# A nanobody against a Bacillales DUF2507 protein

A phenylalanine sits in a loop of the target, just ahead of a helical stretch rich in acidic side chains. Together they present a nanobody with both oily surface and negative charge. The target is a DUF2507 domain-containing protein from Bacillales, possibly just one domain of it. Every structure and binding effect described here is computed, not measured.

Target sequence: MELKPEHAETDNGKPTEFGYALFRDHILPSVLGRHEEEILYWAGKELASEFPLFDMDEAPGFFLEAGWGSLSRESPGKREIIYVLEPDPEQVRKGRRCFSVEAGFLAGQYQKIHNRISECRPELDRKQGVVKLTLAWE

Starting nanobody: ELQLVESGGGLVQAGGSLTVSCAASGFTIGNFVTGWSRQAPGKERELVAYIRPSGSTDYEDTVKGRFTISRDNAKNTLYLQMNSLKPEDTAMYYCARRSLSLGGTFYWGQGTQVTVSG

Predicted starting complex, target first:
Amino acid sequence: MELKPEHAETDNGKPTEFGYALFRDHILPSVLGRHEEEILYWAGKELASEFPLFDMDEAPGFFLEAGWGSLSRESPGKREIIYVLEPDPEQVRKGRRCFSVEAGFLAGQYQKIHNRISECRPELDRKQGVVKLTLAWE
Amino acid sequence: ELQLVESGGGLVQAGGSLTVSCAASGFTIGNFVTGWSRQAPGKERELVAYIRPSGSTDYEDTVKGRFTISRDNAKNTLYLQMNSLKPEDTAMYYCARRSLSLGGTFYWGQGTQVTVSG
């Protein structure tokens, strides 16, 4: 079909960055409390099942379309891949945003694509305003 | 706004060659699976070739060895070089991008006509 939707509603009703931040940085932490990291990691794995990628190299495009930021990859090692996520640097500098949904998504995609159990750990680099996402498997 | 604009179609004799192009805007072509589909008169649209963000490619069996997909990330442009063209390659050729938000459907453009005579 056509690439240009007949009814483009991108300007009306589109969530703002503020609205997204309210959900991610205020509502979710308030509801999930001390379980935020654990639950969001699991939710990220569930998203990987709902939005399966052909290959891990589609992950940067997904991150951009999801509004999660710019994702890049360092050369993979034997048992790990290191991703660098560049979201809004202020969100990393403040240290408030939990990036476990992004980590769970990568781990879930890797497991589905390569049939190997994997885990992904986010680490904030507040100085540089980036998130290091270390995806590892056995 | 996401946009895919094909060009370079035309009439070519059997055995000849043609390159079609796709100018992309609204997204970075190297971050997505992109490719070409075609639709011949009275037939269903079929995927012809695609290129992944990594640069790896896949081709429909009937075009393997004759068609080459490539891209120029600096120009945000996708190409399909078609060699050894046959009358059955006659079709409207569409540039496509995989939609990640819709579970694997594709966005595509208006198409460019390729007609192989002879």

Numbering runs sequentially along each chain, and residues belong to the binder unless marked as the target's. Each mutant is built on, and compared with, the incumbent, the best design so far.

## CDR contacts along the acidic helix

If we introduce F32M+R98Q, should we expect the binder to improve? F32 rests on target G61 and E65. R98 forms a salt bridge with target E58, lies against target F54 and hydrogen-bonds to the backbone of target P52.

Result: No, expect a steep decline. The mutant cannot be placed reliably on the target. Losing both a ring and a charge pair may explain this, though their shares cannot be separated.

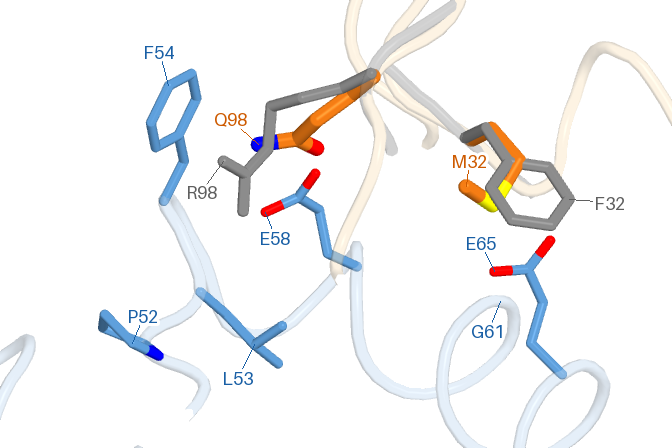
R98Q+F32M laid onto the incumbent's pose, with old side chains gray, new ones orange and target residues, including F54, E58 and E65, blue. The close-ups each come from a single predicted structure, whose polar contacts are dashed; the discussion ignores those that don't recur across predictions.

Tighter or looser binding after V33I+S54P? V33 nestles against target F54 and E58, while S54 hydrogen-bonds to target D57 through both backbone and side chain.

Result: Looser, by prediction, with no dependable pose. Proline can donate neither hydrogen bond, and isoleucine may crowd the space valine fills.

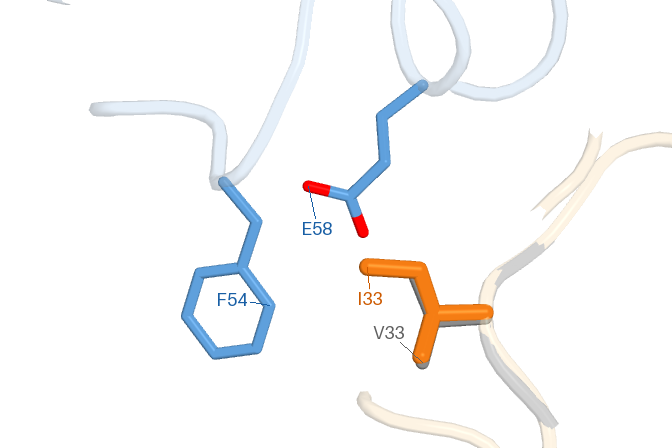
V33I laid onto the incumbent's pose, beside target F54 and E58.

Would P53W tighten or loosen the grip on the target? P53, in CDR2, leans on target D57.

Result: Loosen it, and the predicted loss is large. No convincing pose emerges, which suggests that the bulky indole is hard to accommodate in this version of the binder.

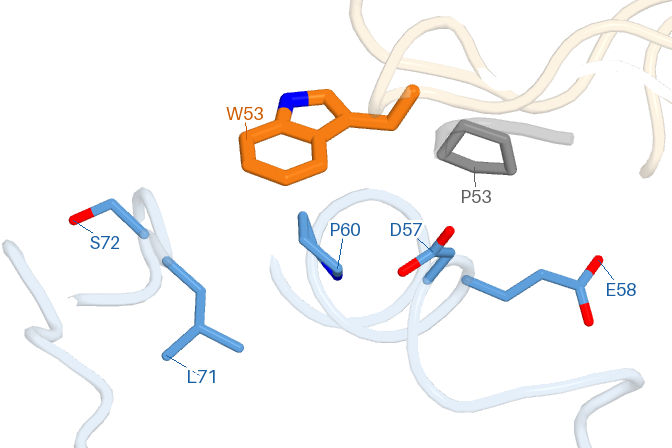
P53W near target D57, E58 and P60.

If we introduce G30S, should we expect an improvement? G30, in CDR1, has no lasting contact with the target.

Result: No, expect no meaningful change. Serine finds no partner either, so the incumbent stays.

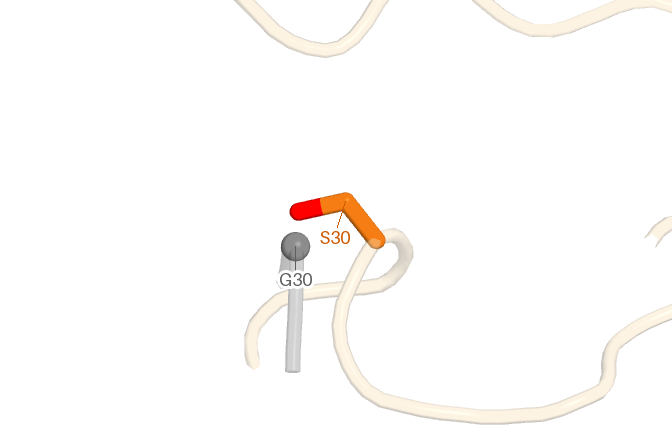
G30S, with no target residue near enough to draw.

Tighter or looser binding after N31F+P53W? N31, in CDR1, only grazes the target helix, and P53 rests on target D57.

Result: Neither, really, in the prediction. The pose shifts, with F31 meeting target L64 and making a backbone hydrogen bond to target G61. W53 lies against target D57, P60, S72 and R73, while R98 loses its bond to target P52. Since P53W alone fares so badly, N31F appears to compensate, perhaps by repositioning the binder. Neither replacement is kept.

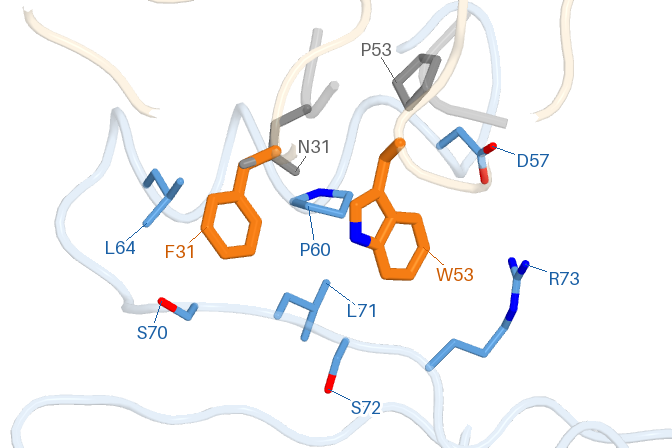
N31F+P53W with target D57, P60, L64, S72 and R73.

## CDR3 and its neighbours

Would N31L+L100F tighten or loosen the grip? N31 skims the target helix, and L100, in CDR3, touches target F62.

Result: Tighten it, by a large predicted margin, and this mutant becomes the incumbent. In a shifted pose, F100 contacts target L53, E58, F62 and E65, and its backbone hydrogen-bonds to that last glutamate. L31 still only skims the helix, and S54 loses its backbone bond to target D57. The ring's broader fit is the likelier cause, although neither replacement is tested alone.

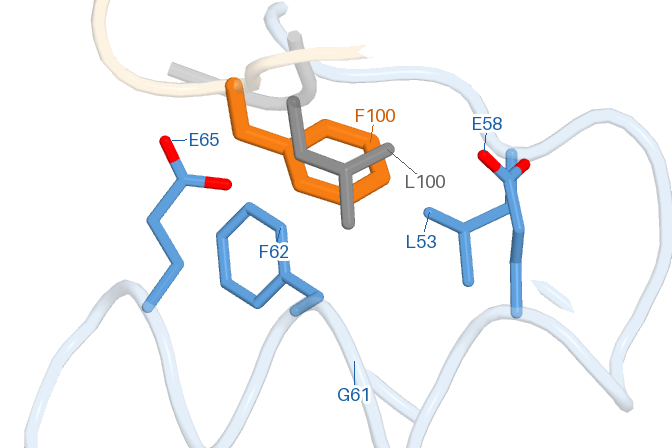
L100F among target L53, E58, F62 and E65.

If we introduce S101N+Y107A, should we expect the binder to improve? S101 hydrogen-bonds to target E65 through backbone and side chain, and Y107 lies against target P5.

Result: No, expect much the same binding. N101 keeps only the backbone bond, and A107 has no steady partner. The lost contacts seem to matter little, but the incumbent stands.

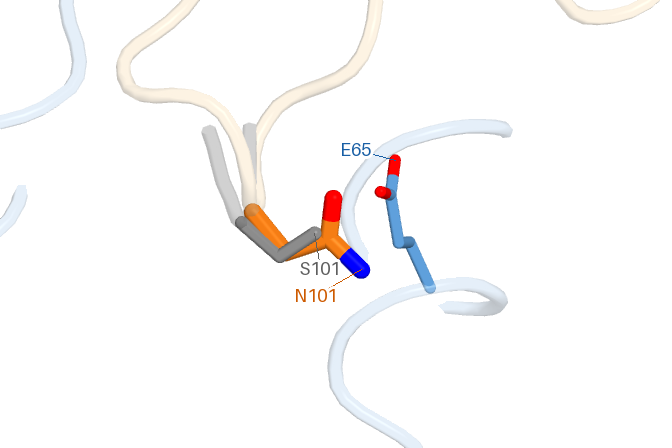
S101N beside target E65.

Tighter or looser binding after R52Y+R98T? R52, in CDR2, brushes target F54 and D55, while R98 engages target P52, F54 and E58.

Result: Far looser, as modelled. The binder shifts, and Y52 reaches target K4 and E6. T98 makes only faint contact, and V33 parts from target E58. Both mutants that remove R98 fall sharply, suggesting that its reach and positive charge matter, though each carries a second replacement.

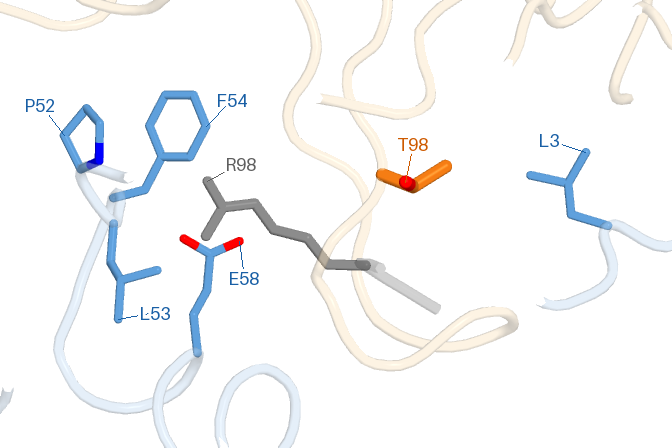
R98T with target P52, F54 and E58.

## CDR2 and the CDR3 flank

Would S54G+S99L tighten or loosen the grip? In the incumbent, S54 only grazes target D55 and D57, and S99 hydrogen-bonds to target E65.

Result: Tighten it, the prediction says, and both replacements carry forward. G54 scarcely meets target D57, and L99 trades the hydrogen bond for a light touch on target E65. The contacts do not explain the gain, though glycine may let CDR2 bend more comfortably.

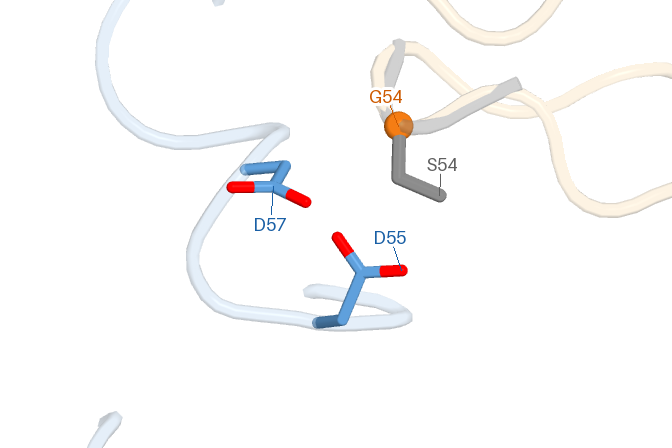
S54G near target D55 and D57.

Should we expect R52T+L99M to improve the binder? R52 lightly touches target F54 and D55, as L99 does target E65.

Result: No, expect no real change. T52 sits against target F54 and hydrogen-bonds to target D55, while M99 stays marginal. The new contacts may merely offset the loss of a positive charge near an acidic surface.

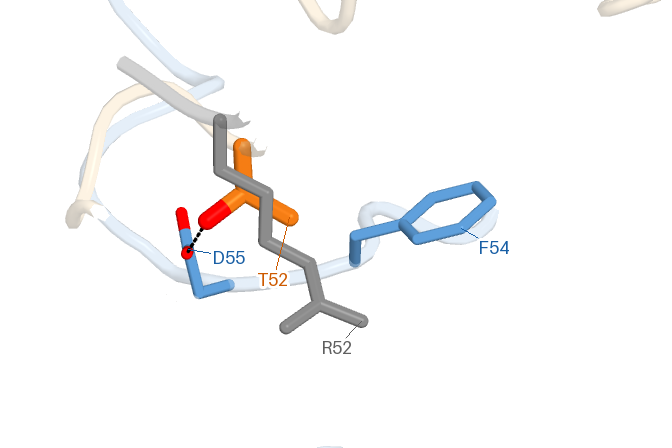
R52T beside target F54 and D55.

Tighter or looser binding after D58N? D58, in CDR2, makes no sustained contact with the target.

Result: Tighter, by prediction, giving a new incumbent. N58 makes no sustained contact either, so direct interactions offer no explanation. Removing a negative charge plausibly eases repulsion from the acidic site.

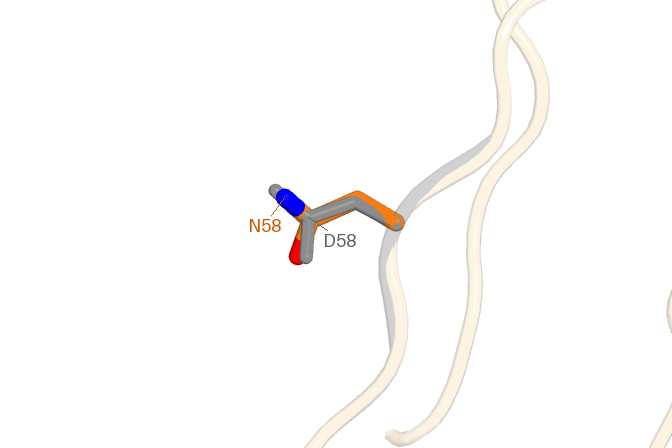
D58N, with the old binder laid onto the new pose and no target residue close enough to draw.

Would L99E+S101K tighten or loosen the grip? L99 now rests on target E65, to which S101 makes its hydrogen bonds.

Result: Loosen it, as computed. The pose shifts, E99 loses contact and K101 merely brushes target E50 and F51. F100 gains contact with target G61, and L102 with target E50, but F100 loses its backbone bond to target E65. Placing an acid beside that glutamate while removing the serine probably disrupts the cluster around it.

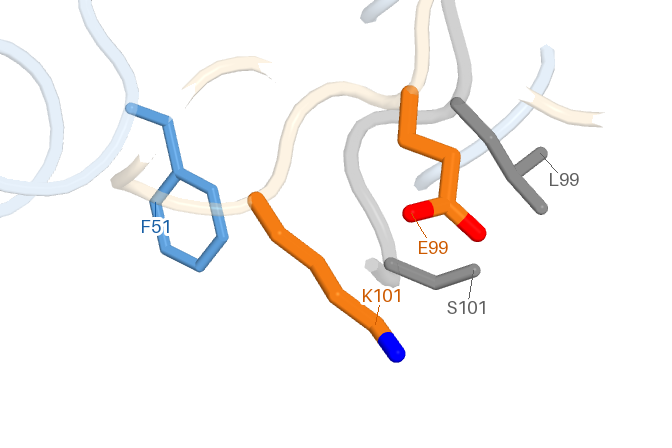
L99E+S101K near target F51, with the old binder laid onto the new pose.

If we introduce R52S+L99W, should we expect an improvement? In this incumbent, R52 lies on target F54 and forms a salt bridge with target D55. L99 touches target E65.

Result: No, expect a decline. S52 manages only a hydrogen bond to target D55, and W99 hardly meets target E65. The lost salt bridge, an oversized ring or both may be responsible.

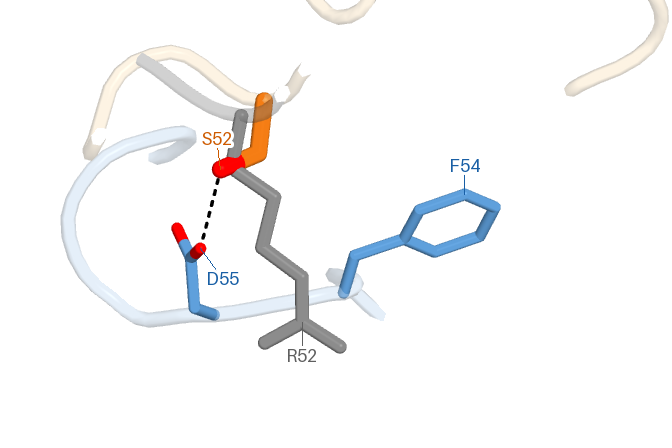
R52S next to target F54 and D55.

## The rim and the aromatic contacts

Tighter or looser binding after G30S on the present incumbent? G30 still has no steady partner on the target.

Result: Neither, really, is the prediction. Serine again stays out of the interface, consistent with a position that accepts either small residue.

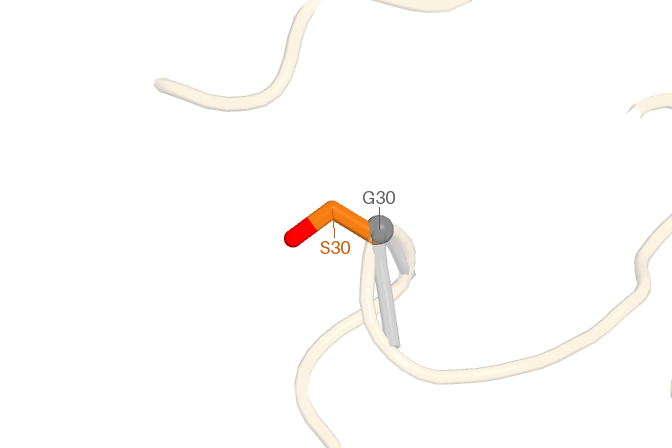
G30S, with no target residue within drawing range.

Would G54N+G103I tighten or loosen the grip? G54 grazes target D57, and G103, in CDR3, has no lasting contact.

Result: Loosen it greatly, in the model. N54 hydrogen-bonds to target D55 and touches target D57, and I103 meets target F51, while L99 slips off target E65. The added contacts do not account for the decline. One or both glycines may permit a loop shape that larger residues strain.

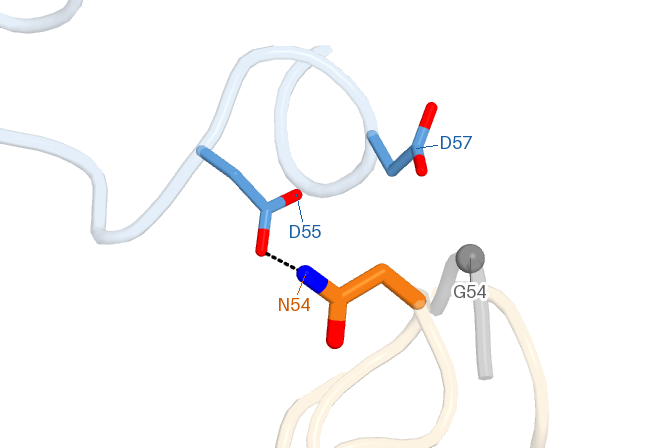
G54N beside target D55 and D57.

If we introduce F32W+Y50F, should we expect the binder to improve? F32 covers target G61, and Y50, in CDR2, rests against target F54.

Result: No, expect weaker binding. W32 adds contact with target L64 and a hydrogen bond to target E65, F50 stays on target F54, and Y107 meets target P5. These contacts leave the loss unexplained, though the larger ring or missing hydroxyl could carry a cost.

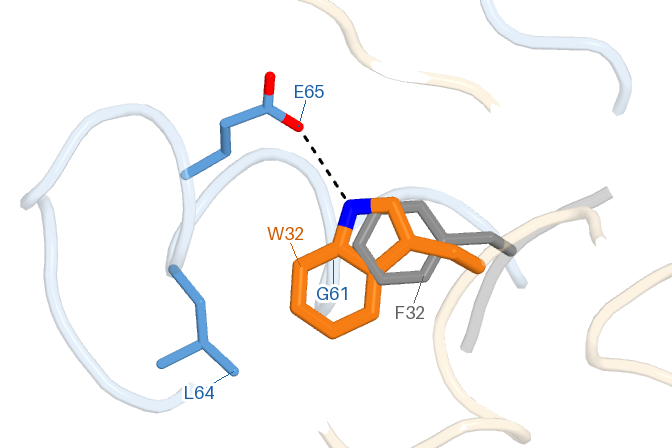
F32W with target G61, L64 and E65.

Tighter or looser binding after Y50H+R97Y? Y50 touches target F54, and R97, in CDR3, forms a salt bridge with target E65.

Result: Looser, by prediction. Neither new residue holds a contact, and F100 leaves its packing against target E65 while gaining target F51. Lost ring packing and charge pairing probably contribute, in unknown proportions.

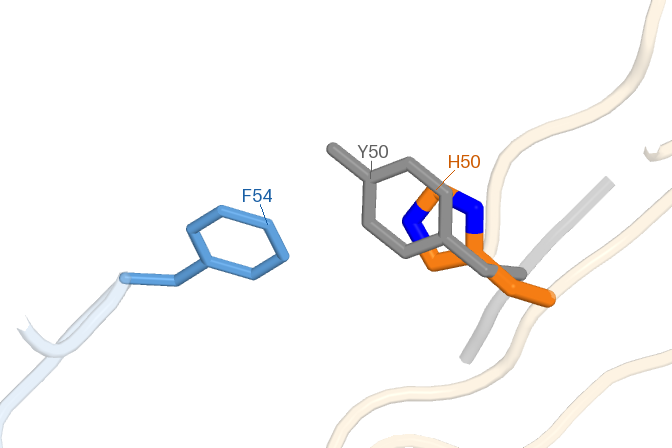
Y50H near target F54.

## The whole interface

The best design carries N31L+S54G+D58N+S99L+L100F. It has a confidently modelled interface and is predicted to bind far better than the start.

Final sequence: ELQLVESGGGLVQAGGSLTVSCAASGFTIGLFVTGWSRQAPGKERELVAYIRPGGSTNYEDTVKGRFTISRDNAKNTLYLQMNSLKPEDTAMYYCARRLFSLGGTFYWGQGTQVTVSG

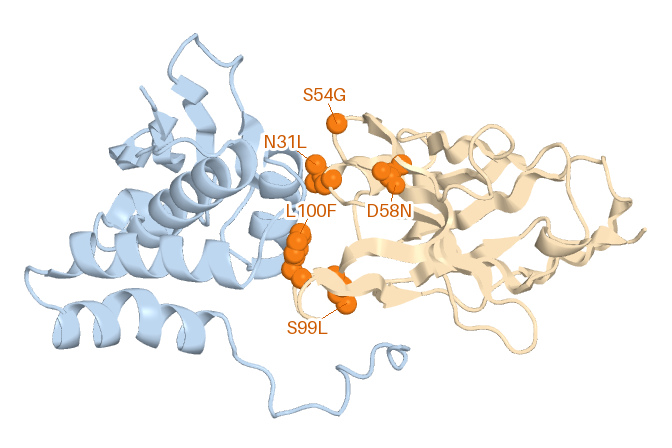
The final complex, with the target pale blue, the binder pale orange and side chains that differ from the start as orange spheres.

The predictions favor positive side chains facing the target's acids: R98 with target E58, R97 with target E65 and R52 with target D55. They also prefer neutral asparagine to aspartate at binder position 58, despite its lack of direct contact.

For packing, they favor V33, Y50 and the long arms of R52 and R98 around target F54, with F32 over target G61 and compact P53 against target D57. In CDR3, they favor an aromatic F100 spanning target L53 and F62, flanked by leucine or methionine at 99 and a small polar residue at 101 that preserves the backbone bond to target E65.

They discourage removing R97 or R98, placing an acid near target E65, introducing P53W alone and enlarging the glycines at 54 and 103 together. Most of these cautions rest on paired replacements, so individual blame is uncertain. On this target, extra contacts alone do not ensure tighter predicted binding.